# Fitting a nanobody to the helices of TnpV

This site on the TnpV protein from Bacillota poses a problem of mixed chemistry. Its helices display greasy side chains among acids and amides, so a binder must cover the former without stranding the latter.

Target sequence: MKQAVELNYKERDWIMYPDIQNSNSREADETPLGKYGQMALSYLKEYHPHRYTYLLMEGELLPTMHRVNEEAHNYLNTIMEQMLKNDPISDPSDTYRSYQHRMQLMATAEEITLAEIVYKPR

Starting nanobody: QVQLQESGGGLVQPGGSLRLSCAASGSTSSIRAMGWYRQVPGKERELVATILSNGGTTFADSARGRFTISRGNAKNTVYLQMNNLKPEDTAVYYCWSLVSDGSIRQTWGQGTQVTVSS

Here is the predicted structure of the unmutated complex.
Amino acid sequence: MKQAVELNYKERDWIMYPDIQNSNSREADETPLGKYGQMALSYLKEYHPHRYTYLLMEGELLPTMHRVNEEAHNYLNTIMEQMLKNDPISDPSDTYRSYQHRMQLMATAEEITLAEIVYKPR
Amino acid sequence: QVQLQESGGGLVQPGGSLRLSCAASGSTSSIRAMGWYRQVPGKERELVATILSNGGTTFADSARGRFTISRGNAKNTVYLQMNNLKPEDTAVYYCWSLVSDGSIRQTWGQGTQVTVSS
Repeated sequence: MKQAVELNYKERDWIMYPDIQNSNSREADETPLGKYGQMALSYLKEYHPHRYTYLLMEGELLPTMHRVNEEAHNYLNTIMEQMLKNDPISDPSDTYRSYQHRMQLMATAEEITLAEIVYKPR
Repeated sequence: QVQLQESGGGLVQPGGSLRLSCAASGSTSSIRAMGWYRQVPGKERELVATILSNGGTTFADSARGRFTISRGNAKNTVYLQMNNLKPEDTAVYYCWSLVSDGSIRQTWGQGTQVTVSS
């Protein structure tokens, strides 16, 4: 009978670290999961629990969530690069307007990234 | 390849309303987001509103509360409803899409003129 392993998180210095090491990668067990990796983990656990359990028992859960986090950041950055080419901050001395512009673009890019990368069954 | 075709621009009085349409054709399954930018002559394009394939929307502060963005029932048509128009809204409005088909890139329509004057 396979033993179920529960993955828990501990917050250290505002960063979420896994507190159970049960993966095929020691580096993955010791590295913070990151924002999108944590979101993907929560999504998989809630909406695809059989996949969550399978990956956990195979030792692939944390490595997979780390790959999701990296892919999400790369996707987000690429979208931001494209969007900034055509909507540059027109007055950098106007710090409030510059902040508003960047936040609007980031919100759009993040929603796309969540839909296409993070909230996917794995 | 994705092509975008705008329609619905024109001349309108301040306080009036106008509805822009954008029809996408071609490899439309590659579209991840659509929306609208606008450009005043001599200035760079600026984002007005976006709609994602999952229905999520975003708006520039200048458009929030006055404009809405929606998708047609059948698919790859996007509408920008512009209410309470102001002279500052005068610009060429471009349909925009973000496409992912092996690489991420933007696709633009030809633009439609919106003029708000008394």

Numbering is sequential along each chain, not by an antibody convention. Nothing here is measured in a lab: structures and outcomes alike are computed. Each variant changes nanobody residues in the best design so far and is compared with it, and changes carry forward only where stated.

## 1. Position 98

With phenylalanine in place of Leu98, the predicted effect on binding is unfavorable. This CDR3 leucine rests against target Ile79. The variant has no reliable pose, so why the ring fares worse in this setting is unclear.

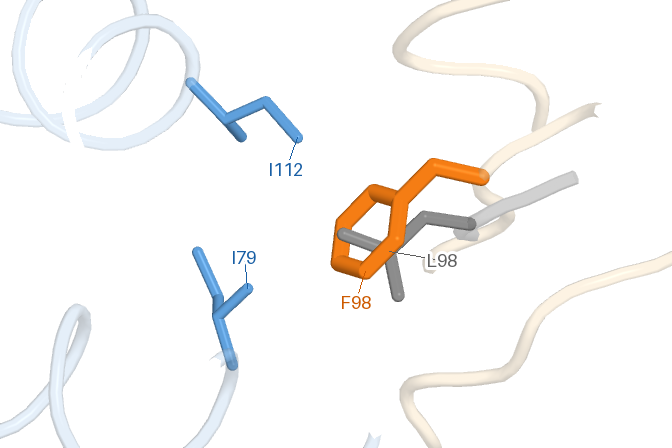
Phenylalanine in place of Leu98 near target Ile79 and Ile112, with the old side chain gray, the new orange and the target's residues blue. Only one of the repeated predictions is pictured each time, with dashes for its possible hydrogen bonds; the text follows the consensus of the predictions, so the two can differ.

## 2. Positions 32, 33 and 58

With tryptophan in place of Arg32, tyrosine in place of Ala33 and aspartate in place of Thr58, the modelled interface is much less stable. Originally, Arg32 forms a salt bridge with target Glu116, Ala33 meets Ile112, and Thr58 hydrogen-bonds to Thr108. No dependable pose emerges; lost charge pairing or crowding in CDR1 could be responsible.

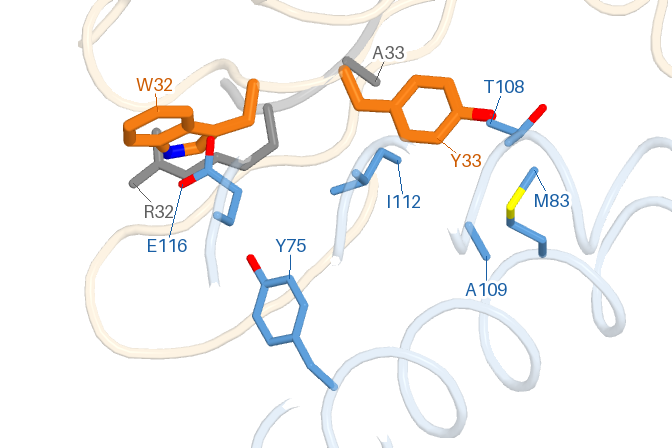
Trp32 and Tyr33 laid onto the earlier pose, near target Ile112 and Glu116.

## 3. Positions 50, 58 and 104

Predicted binding with asparagine in place of Thr50, glutamine in place of Thr58 and arginine in place of Ile104 falls far behind. Both threonines had touched target Thr108, while Ile104 lay against Tyr75, Thr78, Ile79 and Gln82. Charge on that largely nonpolar patch may be costly, but the pose is uncertain and the changes are inseparable.

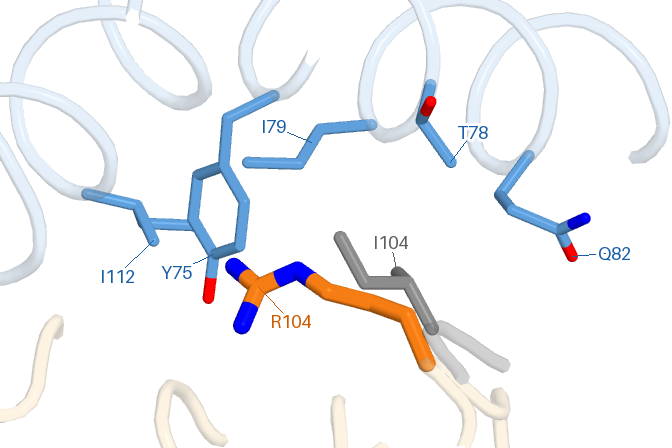
Arg104 laid onto the earlier pose, near target Tyr75, Thr78 and Ile79.

## 4. Positions 59, 96 and 98

Methionine in place of Phe59, leucine in place of Trp96 and lysine in place of Leu98 together sharply reduce expected affinity. The aromatics only grazed target Gln104 and Met83. Without a trustworthy pose, one can only suspect lysine's charge beside target Ile79, or lost support within the nanobody.

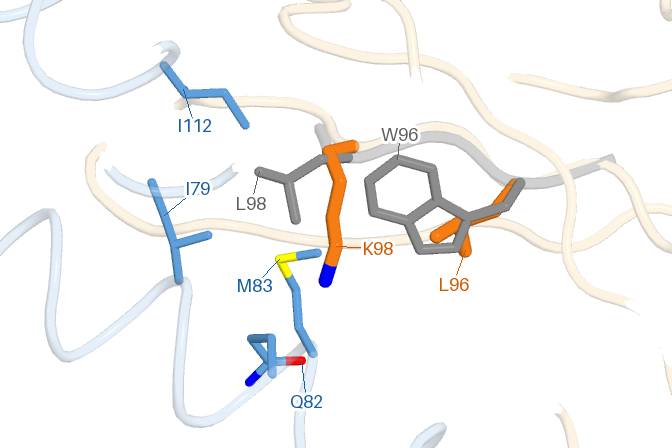
Lys98 and Leu96 laid onto the earlier pose, near target Ile79 and Met83.

## 5. Position 52

With isoleucine in place of Leu52, predicted affinity is about the same. Both isomers lie against target Glu111 and Ile112, so this shift in branching seems to matter little. Leucine stays.

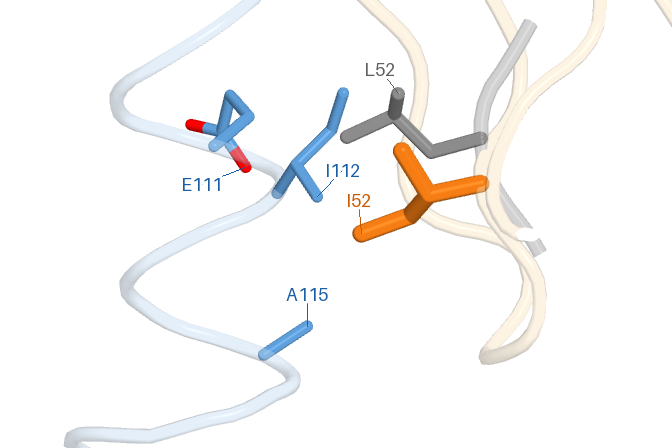
Isoleucine in place of Leu52, beside target Glu111 and Ile112.

## 6. Positions 32, 59 and 100

For tyrosine in place of Arg32, glutamine in place of Phe59 and aspartate in place of Ser100, the computed verdict is unfavorable. Tyrosine cannot reproduce the salt bridge to target Glu116, while the other positions had only brushed Gln104 and Tyr75. The pose is too uncertain to assign a cause.

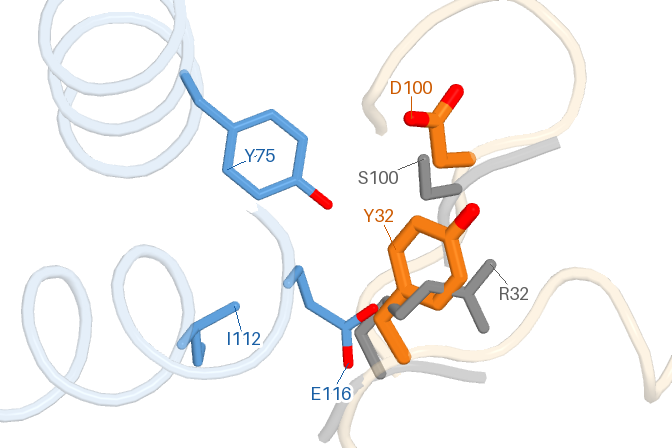
Tyr32 and Asp100 near target Tyr75 and Glu116.

## 7. Positions 32, 56 and 59

The predicted interface with glutamate in place of Arg32, threonine in place of Gly56 and tyrosine in place of Phe59 is far less stable. Gly56 had no lasting target contact, and Phe59 very little. An acid facing target Glu116 plausibly repels it, though no convincing pose confirms this.

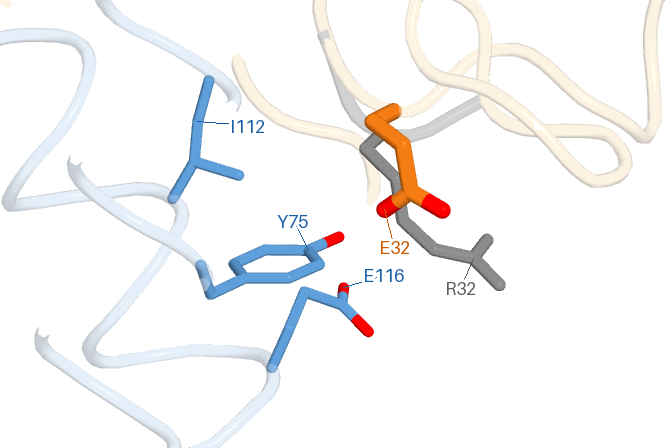
Glutamate in place of Arg32, near target Glu116.

## 8. Position 106

Modelled binding with methionine in place of Gln106 far surpasses that of the best design so far. Glutamine touched target Gln82 and hydrogen-bonded to its backbone. Methionine gives up that bond but spreads across Gln82, Met83 and Asn86, suggesting that flexible nonpolar coverage is worth more here.

The framework also resettles: binder Glu44 trades target Pro88 for a hydrogen bond to Ser90, Arg45 bonds to the target's Asn86 backbone, and Leu47 moves from target Gln104 to Thr108. Binder Ile104 loses touch with Ile79. Met106 carries forward.

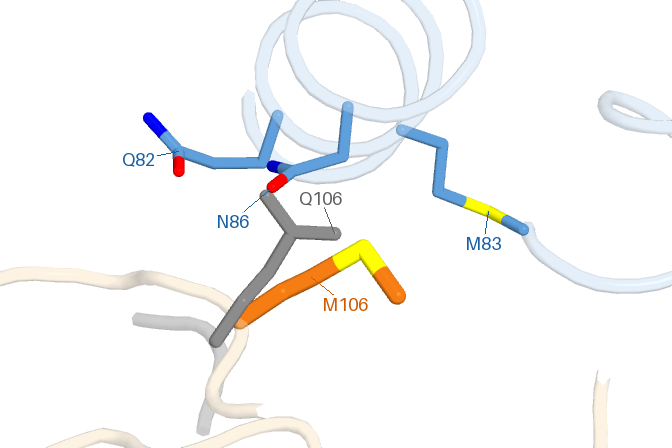
Methionine in place of Gln106, beside target Gln82, Met83 and Asn86.

## 9. Position 106

Glutamate in place of Met106 greatly reduces predicted affinity and leaves no reliable pose. Covering target Gln82, Met83 and Asn86 with a carboxylate would probably strip away its water without supplying a countercharge.

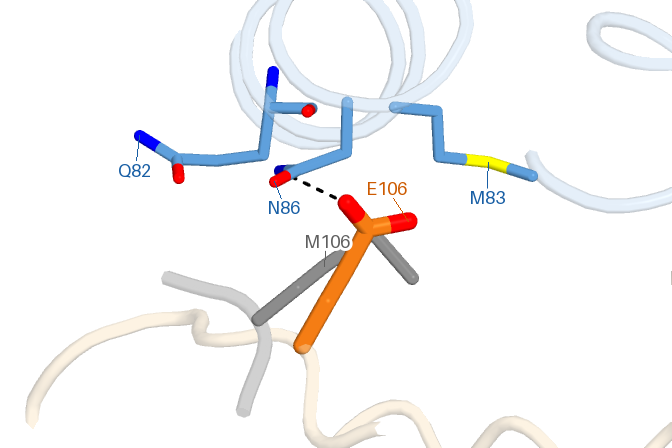
Glutamate in place of Met106, near target Gln82, Met83 and Asn86.

## 10. Positions 58, 98 and 103

With isoleucine in place of Thr58, phenylalanine in place of Leu98 and proline in place of Ser103, expected affinity climbs. Position 58, by now touching target Glu111, adds Thr108. Phe98 keeps leucine's contacts with Ile79 and Ile112 and adds Gln82 and Met83. Neither residue at 103 holds a target contact. Binder Ile104 regains Ile79, while Met106 loses Met83.

Phenylalanine alone fared worse in the starting design, so its value may depend on Met106 or its companions here. All three changes carry forward, with none individually credited.

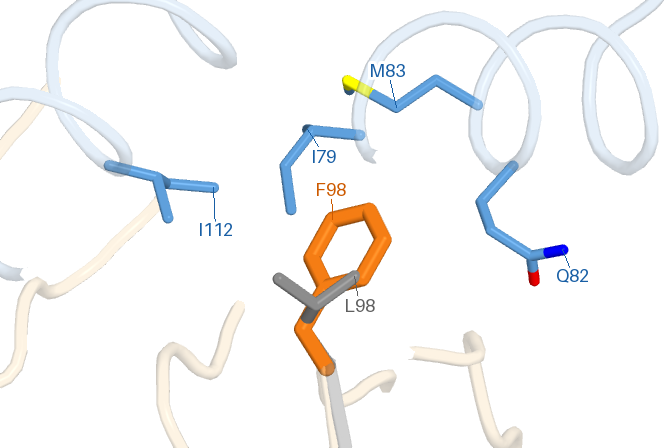
Phenylalanine in place of Leu98, among target Ile79, Gln82, Met83 and Ile112.

## 11. Positions 58, 104 and 105

The prediction for threonine in place of Ile58, phenylalanine in place of Ile104 and tyrosine in place of Arg105 is strongly unfavorable. Ile58 had covered target Thr108 and Glu111, and Arg105 skimmed Gln82. A ring may fit poorly where Ile104 met Tyr75, Thr78 and Ile79, but the uncertain pose leaves this open.

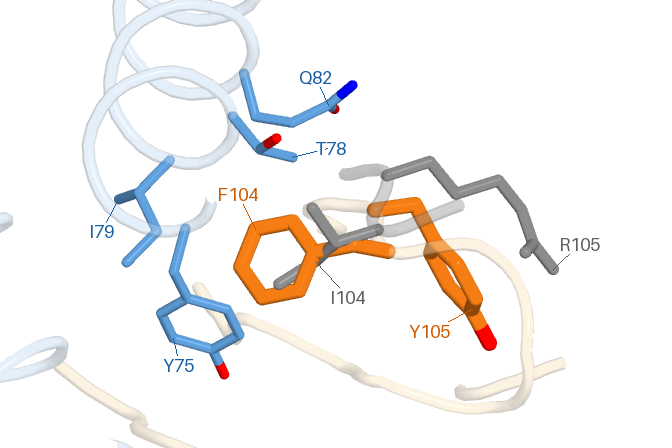
Phe104 and Tyr105 near target Tyr75, Thr78, Ile79 and Gln82.

## 12. Position 104

With threonine in place of Ile104, the modelled interface is far less stable, and no firm pose emerges. Threonine keeps the branching but is shorter and polar, which suggests that target Tyr75, Thr78 and Ile79 need fuller hydrocarbon cover.

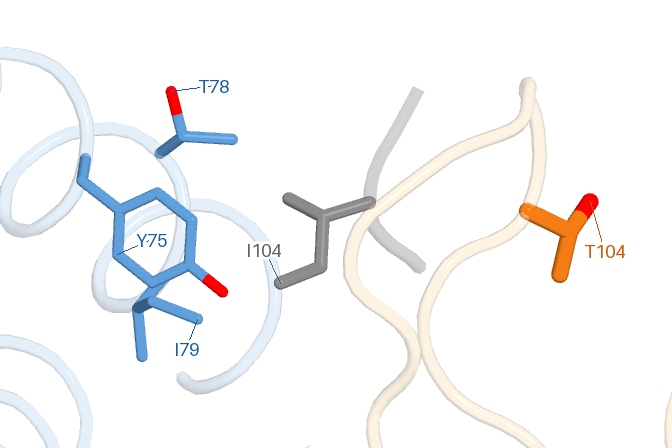
Thr104 laid onto the earlier pose, near target Tyr75, Thr78 and Ile79.

## 13. Position 58

Predicted binding with valine in place of Ile58 resembles that of the best design so far. Valine keeps target Glu111 but loses Thr108, while binder Met106 recovers Met83. The extra carbon appears dispensable, though isoleucine stays.

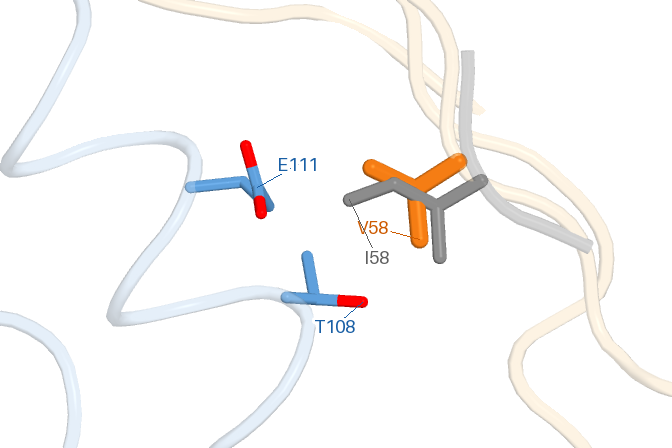
Valine in place of Ile58, near target Thr108 and Glu111.

## 14. Position 98

Valine in place of Phe98 greatly lowers computed affinity. The ring spanned target Ile79, Gln82, Met83 and Ile112, whereas valine only grazes Tyr75 and Ile112. Binder Arg45 and Leu47 gain contacts, but Tyr37 loses its hydrogen bond to target Asp87, Ile104 loses Ile79, and Met106 loses Asn86. Valine seems too small to bridge these helices.

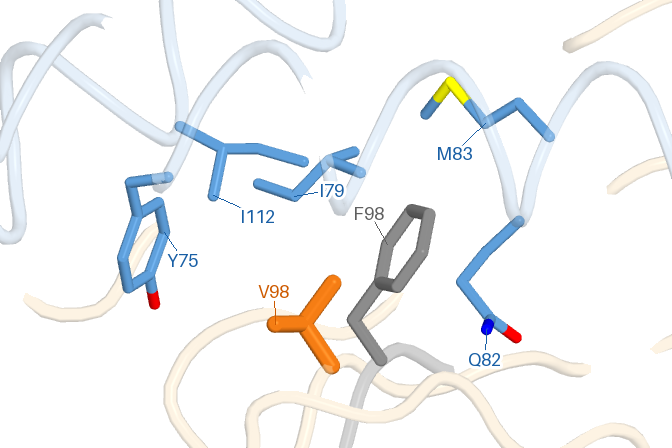
Valine in place of Phe98, near target Ile79, Met83 and Ile112.

## 15. Positions 50, 52 and 105

With serine in place of Thr50, tryptophan in place of Leu52 and asparagine in place of Arg105, predicted affinity drops steeply. Thr50 had rested on target Thr108, and Leu52 on Glu111, Ile112 and Ala115. Tryptophan may crowd that helix, although no credible pose is available to separate the effects.

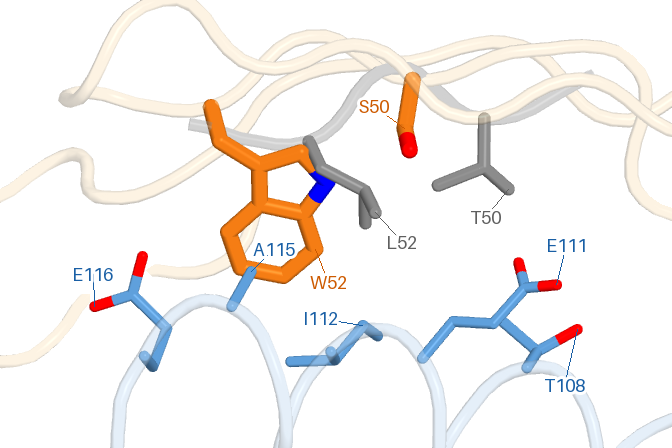
Trp52 and Ser50 near target Thr108, Glu111, Ile112 and Ala115.

## 16. Positions 32, 53 and 54

For lysine in place of Arg32, aspartate in place of Ser53 and glutamine in place of Asn54, the modelled effect is strongly unfavorable. Lysine forms a salt bridge with target Glu116, which arginine by now merely touches. However, Ser53's hydrogen bond to Glu116 disappears, as does Asn54's light contact with Ala115. Replacing a hydrogen-bond donor with an acid near Glu116 may outweigh the bridge.

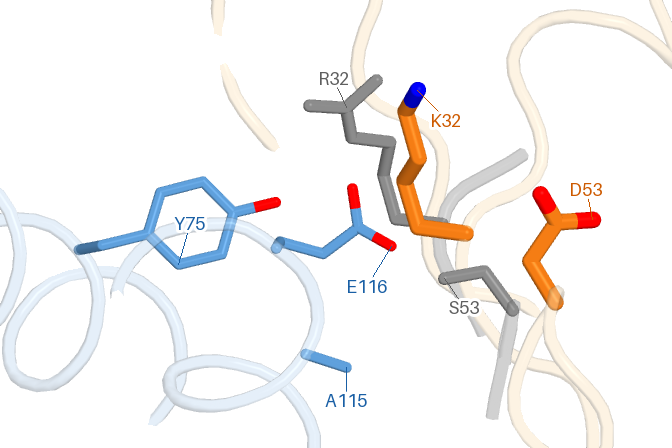
Lys32 and Asp53 near target Ala115 and Glu116.

## 17. Positions 52, 98 and 105

The predicted interface with phenylalanine in place of Leu52, asparagine in place of Phe98 and serine in place of Arg105 is much less stable, with no settled pose. Losing the ring that covered target Ile79, Met83 and Ile112 could suffice, though added bulk beside Glu111 may contribute.

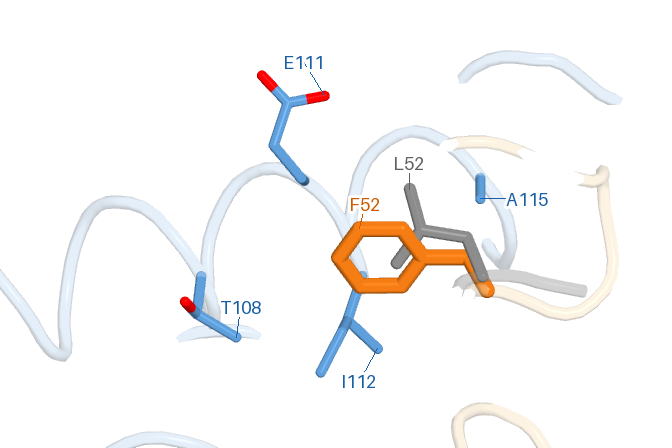
Phe52 laid onto the earlier pose, near target Glu111, Ile112 and Ala115.

## 18. Position 52

Expected binding with serine in place of Leu52 surpasses that of the best design so far. Serine gives up target Ile112 and Ala115 but keeps Glu111 and hydrogen-bonds to it. Binder Asn54 settles against Ala115, and Ile58 shifts from Thr108 to Ala107. A small hydroxyl plausibly serves the glutamate better than hydrocarbon does. Ser52 carries forward.

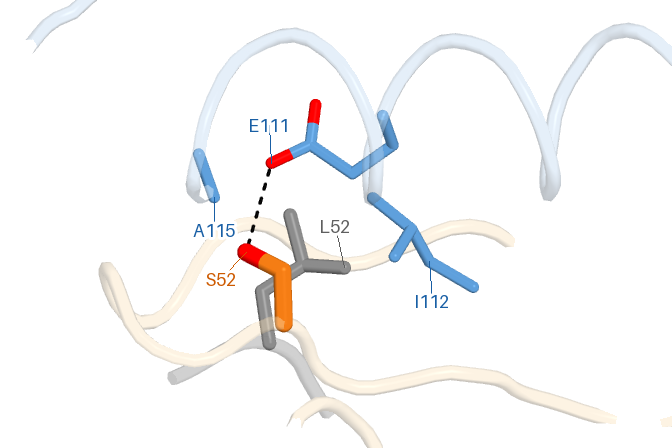
Serine in place of Leu52, near target Glu111, Ile112 and Ala115.

## 19. Position 106

Glutamine in place of Met106 sharply reduces predicted affinity. It restores the hydrogen bond to the target's Gln82 backbone and still touches Asn86, but no longer packs against Gln82. Binder Ile104 loses Ile79, and framework Trp108 loses both its packing and its hydrogen bond with Asn86. Methionine apparently helps seat its neighbors.

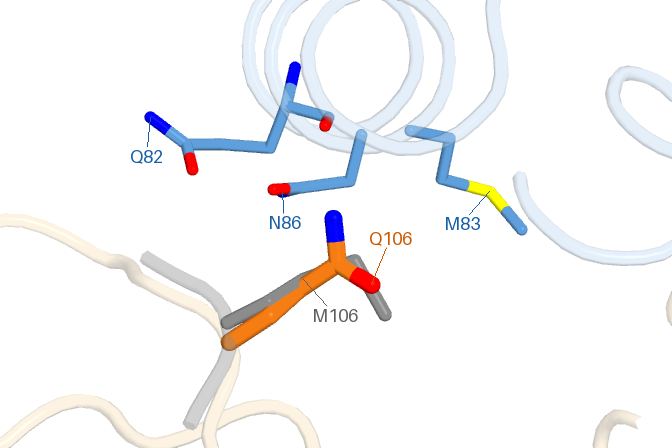
Glutamine in place of Met106, near target Gln82, Met83 and Asn86.

## What this target wants

The best design overall is variant 18, carrying Ser52, Ile58, Phe98, Pro103 and Met106. Its interface is confidently modelled, and its predicted binding far exceeds that of the start.

Final nanobody: QVQLQESGGGLVQPGGSLRLSCAASGSTSSIRAMGWYRQVPGKERELVATISSNGGTIFADSARGRFTISRGNAKNTVYLQMNNLKPEDTAVYYCWSFVSDGPIRMTWGQGTQVTVSS

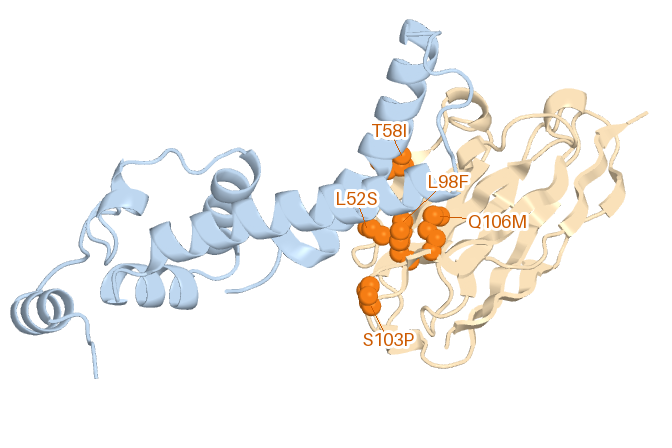
The final complex, with the target pale blue, the binder pale orange and the side chains that differ from the start as orange spheres.

The predictions favor a nonpolar CDR3: isoleucine at 104 against target Tyr75, Thr78 and Ile79, methionine at 106 across Gln82 and Asn86, and, in that setting, phenylalanine at 98 reaching Ile79, Met83 and Ile112.

In CDR2 they favor small hydroxyl side chains, with binder Thr50, Ser52 and Ser53 bonding to target Thr108, Glu111 and Glu116 respectively. Position 58 accepts isoleucine or valine. CDR1 retains Arg32 and Ala33 against target Glu116 and Ile112, while framework Tyr37, Glu44, Arg45 and Trp108 hydrogen-bond to target Asn86, Asp87 and Ser90.

Single changes argue against glutamine or glutamate at binder position 106, threonine at 104 and valine at 98. Less certainly, because the evidence comes from combined changes, the predictions also disfavor aromatic bulk at binder positions 32, 33, 52 and 104, and acids facing target Glu116.